Target, an SRPBCC family protein from Actinomycetes: MTWPVGKLDDVRRLRALAAAYPGVLLEEAVLPAAFEDVWTVLGDPENGFPGLVPDVRSLRVTEREGERMRAMVHGRSGLRARFDMVLRPGWCLMQSRFLVFGMAAVPEGDATRFAYMAGFRVPGMRVAGPVLRRALGPVVLRRFVRRFTPPE

Starting design, a 91-residue minibinder: MPPINLEKALPKMIRKMGISPEFFFERGFSDEDYSLIVIVVNRPEVIPRLSKEQRKKAKEILKLIYEYLKENGKPQAKEVKKLIEKIEKLD

The site has three parts. The target's N-terminal loop offers W3, V5 and L8 for packing. The following helix presents the basic R12, R13 and R15 beside a nonpolar patch of A16, L17, A19 and A20. Target R68 and Q95, on strands, and R121, in a loop, form a polar flank. Below, residues belong to the binder unless labelled as the target's. All structures and binding effects here come from computation, not from experiment.

The first variant is E7P+E26D. E7, in helix 1, packs against target R12 and forms a salt bridge with target R15, while E26, in helix 2, hydrogen-bonds to target Q95 and, through its backbone, to target R68. Computed binding goes down sharply, and no reliable complex is predicted. Proline removes a charge and may distort the helix, and aspartate may fall short of target Q95.

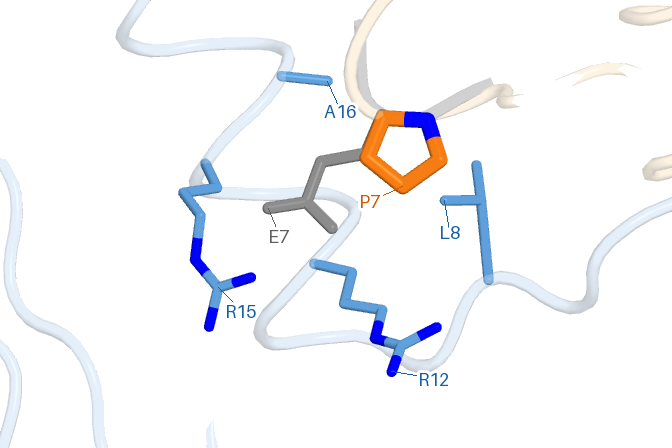
E7P beside target R12 and R15, with the old side chain gray, the new one orange and target residues blue. Only one of the repeated predictions is pictured each time, with dashes for its possible hydrogen bonds; only those that persist from model to model count as bonds in the text.

L6H+E7I+E22D also replaces E7, along with L6, which touches target G6 and L8, and E22, which hydrogen-bonds to target Y21 and pairs with target R121. This variant is expected to be a much weaker binder than the start. Its placement is uncertain, but a lost charge pair, a more polar residue 6 and a shorter acid could each contribute.

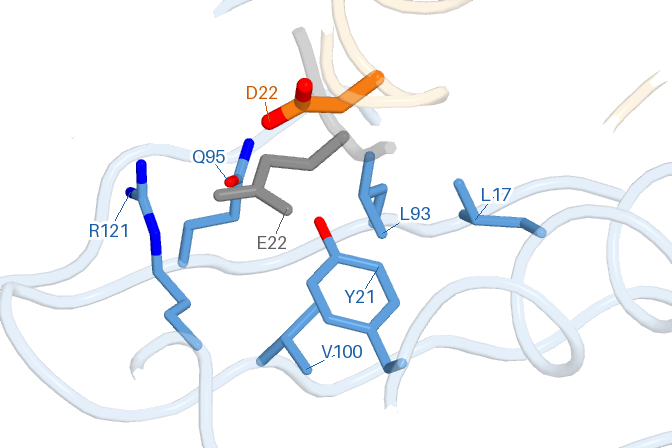
E22D among target Y21, Q95 and R121.

D33E+R49E alters a helix 3 residue with no stable target contact and a helix 4 arginine that rests on target M1. Computed binding goes up, and this becomes the working design. E49 lies against target W3 and makes a backbone hydrogen bond to it, while S35 gains contact with target V5. A closer fit to the target's N-terminal loop is the likely benefit.

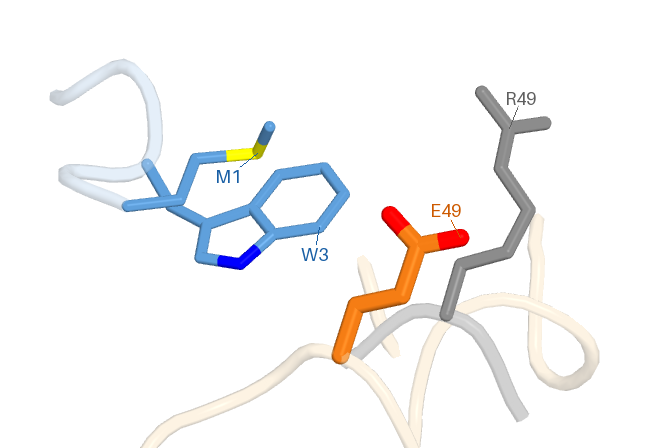
R49E near target M1 and W3.

In G28L+R43K+E49R, two loop residues without lasting contacts change, and E49, which sits on target W3, reverts to arginine. Computed binding falls steeply. L28 reaches target V86 and Q54 meets target W3, but R49 only grazes target M1. Losing the E49 contacts may explain the drop, although the reversion is not tested alone.

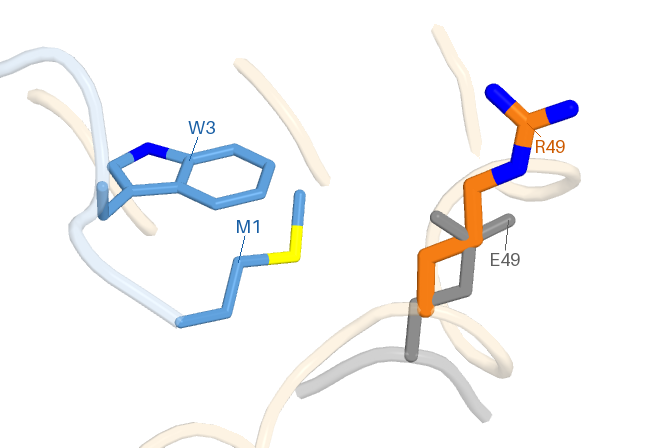
E49R near target M1 and W3.

P2I+F24M+S35M replaces P2 and F24, which brush target P4 and L17 respectively, and S35, which touches target V5 and hydrogen-bonds to the backbone of target G6. A much weaker binder is expected. I2 and M24 make no stable contact, and M35 keeps the packing without the hydrogen bond. Contacts from L6, D31 and E32 to the same loop also lapse, suggesting that methionine disturbs its fit.

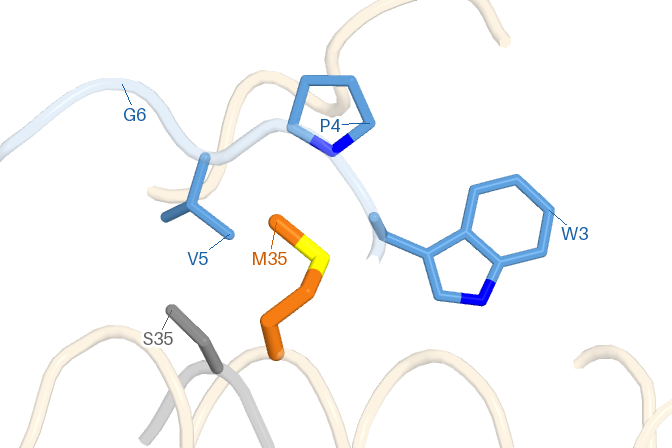
S35M alongside target W3, P4, V5 and G6.

G28L+E33D+S35N changes that serine again, together with two residues that do not engage the target. Computed binding goes up, and all three substitutions enter the working design. N35 keeps both of serine's contacts, L28 packs against target E67 and V86, and P3 meets target P4. Added packing with the hydrogen bond intact seems to outweigh two losses: the D31 salt bridge to target R13 and the packing of E49 on target W3.

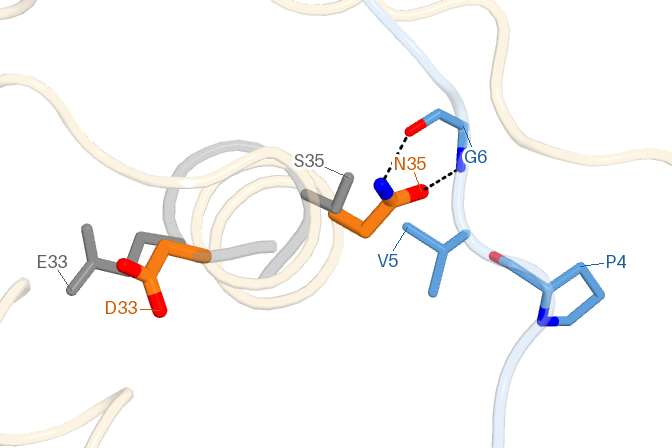
S35N and E33D with target P4, V5 and G6.

N5D+S51A involves two loop residues: N5 lightly touches target R12, and S51 has no regular partner. Computed binding goes down. D5 gains a salt bridge to target R12 and A51 remains without contacts, so the interface does not explain the decline.

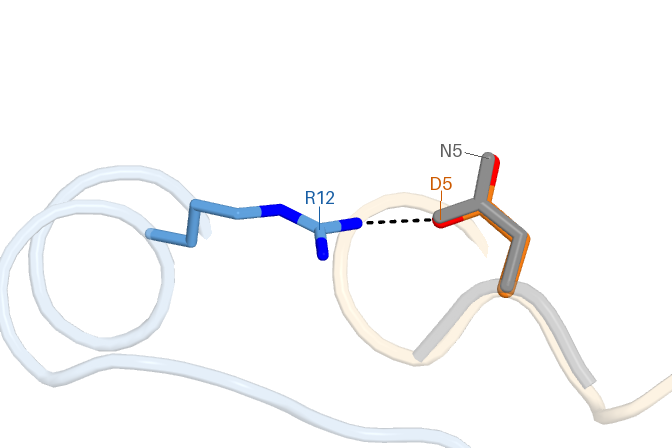
N5D next to target R12.

E7Q+D31S+E32D alters three acids. E7 now pairs with target R12 and R15, while D31 and E32, in helix 3, touch target K7 and V5 respectively. The variant is expected to bind far more weakly, and it has no dependable bound position. Removing two negative charges opposite a basic surface is a plausible cause.

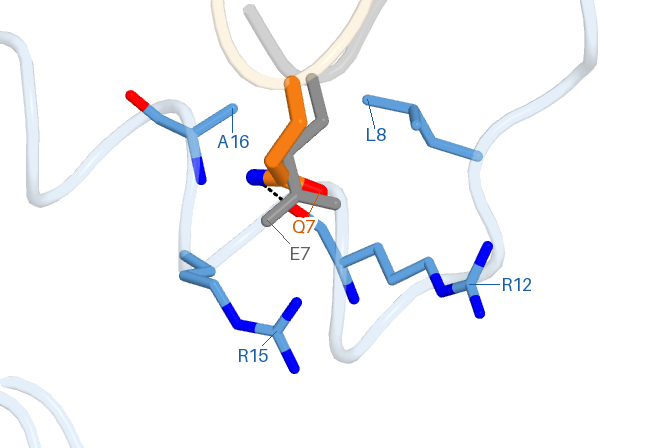
E7Q with target L8, R12, R15 and A16.

N5L+E7Y+E26K replaces N5 and E7, both next to target R12, and E26, the partner of target R68 and Q95. Computed binding drops sharply, leaving the docking unresolved. Tyrosine cannot form glutamate's salt bridges, and lysine may be repelled by target R68.

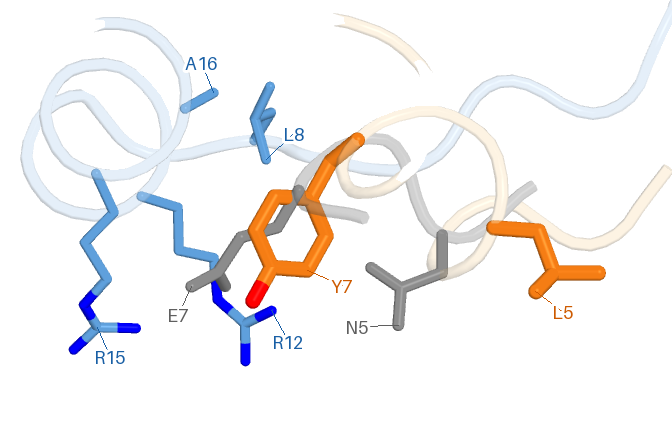
E7Y and N5L near target R12 and R15.

D31N+N35V changes two helix 3 residues: D31 lies against target K7, and N35 contacts target V5 and G6. The result is expected to be a weaker binder. N31 adds packing and a hydrogen bond to the backbone of target L8, and V35 touches target W3 and V5. However, the hydrogen bond to target G6 disappears, as do contacts from L6 and V46. The new packing apparently does not repay these losses.

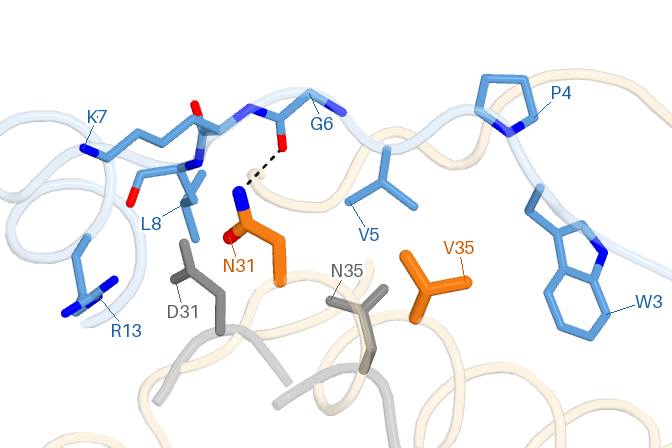
D31N and N35V along target residues W3 to L8.

In P3Y+E26Q+E32Y, the original P3 and E32 rest on target P4 and V5, and E26 bonds to target R68 and Q95. Computed binding goes down by a large margin, even though D31 regains its salt bridge to target R13. Q26 keeps only the backbone bond to target R68, Y3 loses contact, and Y32 hardly reaches target V5. Both poorer loop packing and the missing bond to target Q95 may matter.

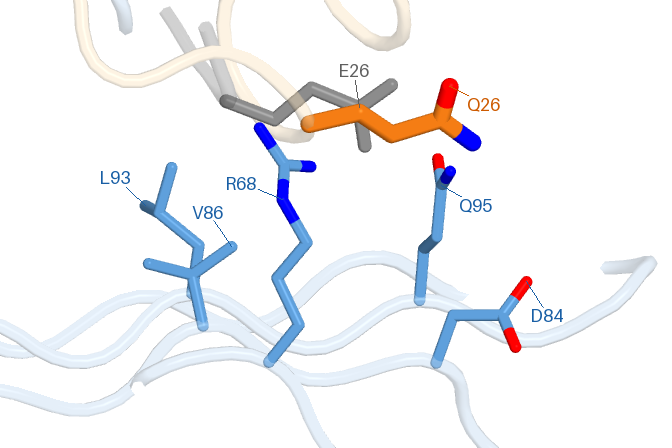
E26Q with target R68, V86 and Q95.

E22D+N35R+Q54I shortens the acid paired with target R121 and replaces N35 and Q54, which hydrogen-bond to the target backbone at G6 and M1. This variant is expected to be a far weaker binder, with no trustworthy bound structure. Aspartate may lack the necessary reach, and arginine brings bulk and positive charge to an already basic region.

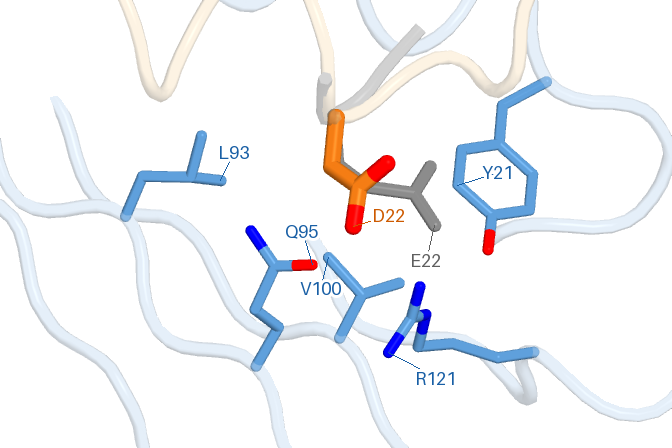
E22D, laid onto the earlier design's pose, near target Y21, Q95 and R121.

R15K+E26N+Y34L spans three helices. Binder R15 hydrogen-bonds to the backbone of target A19, E26 bonds to target R68 and Q95, and Y34 packs against target L8 and R13, hydrogen-bonding to the latter. Computed binding goes up greatly, making this the working design. K15 and N26 keep their predecessors' hydrogen bonds and add packing on target A20 and V86 respectively. L34 makes only slight contact, but D31 now touches target L8 and pairs with target R13. Asparagine may fit the strand surface better, and leucine may leave room for D31, but no substitution can be credited alone.

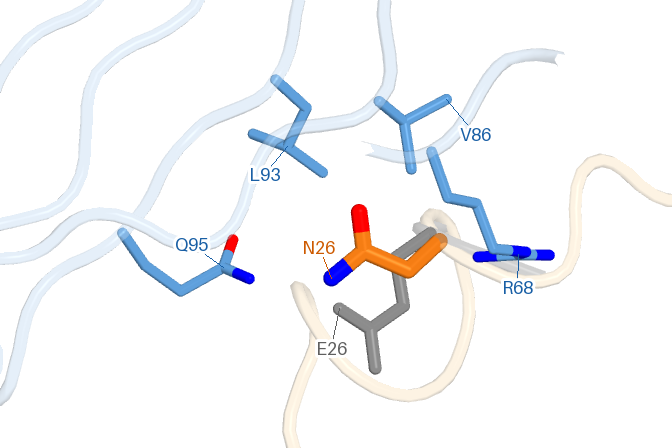
E26N with target R68, V86, L93 and Q95.

L6F+K15V+N26D replaces L6, which touches target L8, K15, which meets target A19 and A20, and N26, which engages target R68, V86 and Q95. Computed binding goes far down, and the complex is poorly defined. Phenylalanine may crowd the loop, while the valine and aspartate side chains cannot donate hydrogen bonds as lysine and asparagine can.

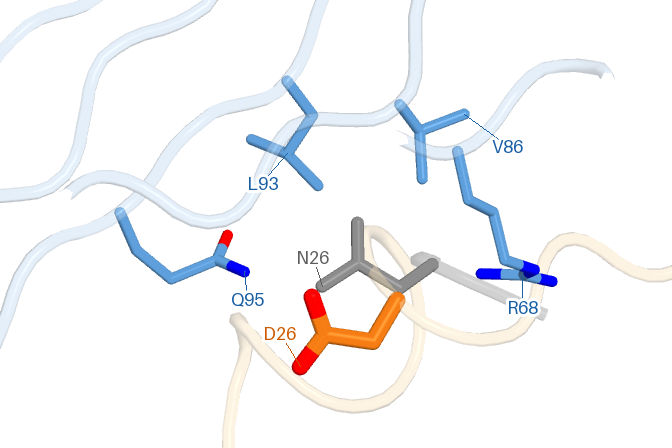
N26D, laid onto the earlier design's pose, near target R68, V86 and Q95.

P11I+S51R changes the helix 1 proline seated on target A16, A19 and A20, and a serine that now skims target M1. A much weaker binder is expected, and no clear binding mode emerges. The alanine patch may prefer proline's compact ring, although the added arginine could also be responsible.

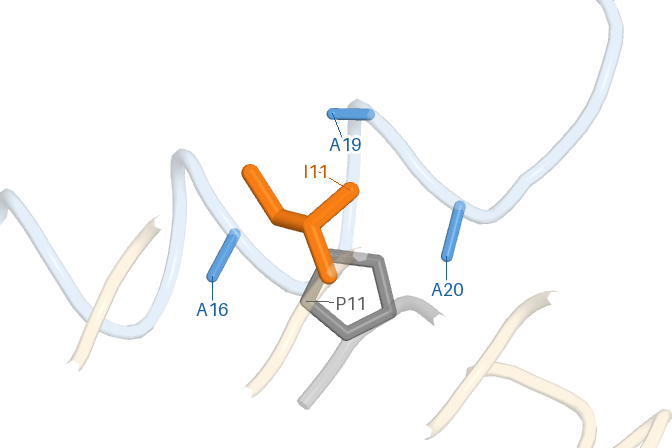
P11I facing target A16, A19 and A20.

The best design overall is the working design produced by R15K+E26N+Y34L. It differs from the start by R15K+E26N+G28L+Y34L+S35N+R49E, has a confidently predicted interface, and is expected to be a much stronger binder.

Final design: MPPINLEKALPKMIKKMGISPEFFFNRLFSDEDLNLIVIVVNRPEVIPELSKEQRKKAKEILKLIYEYLKENGKPQAKEVKKLIEKIEKLD

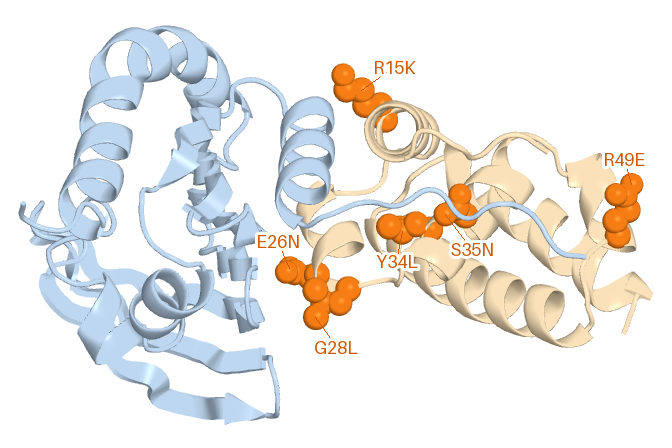
The final complex, with the target pale blue, the binder pale orange and side chains that differ from the start as orange spheres.

Against this target, the predictions favor a nonpolar center flanked by acids. P11, I14, P21 and F25 cover the target helix from A16 to A20, while E7 pairs with target R12 and R15, E22 with target R121, and D31 with target R13. On the strands, the favored design places N26 and L28 against target V86, with the asparagine also bonding to target Q95. Along the N-terminal loop, it uses nonpolar L6 against target L8, I39 and L50 against target W3, and a small hydrogen-bonding residue at 35 for target G6. Lysine at 15, leucine at 34 and glutamate at 49 also accompany gains in computed binding.

The predictions disfavor variants that remove the acid at 7, shorten it at 22, put aspartate, glutamine or lysine at 26, place a nonpolar or long basic residue at 35, or exchange P11 for isoleucine. Because every variant combines substitutions, these preferences remain inferences, and an extra salt bridge or packing contact does not by itself ensure stronger predicted binding.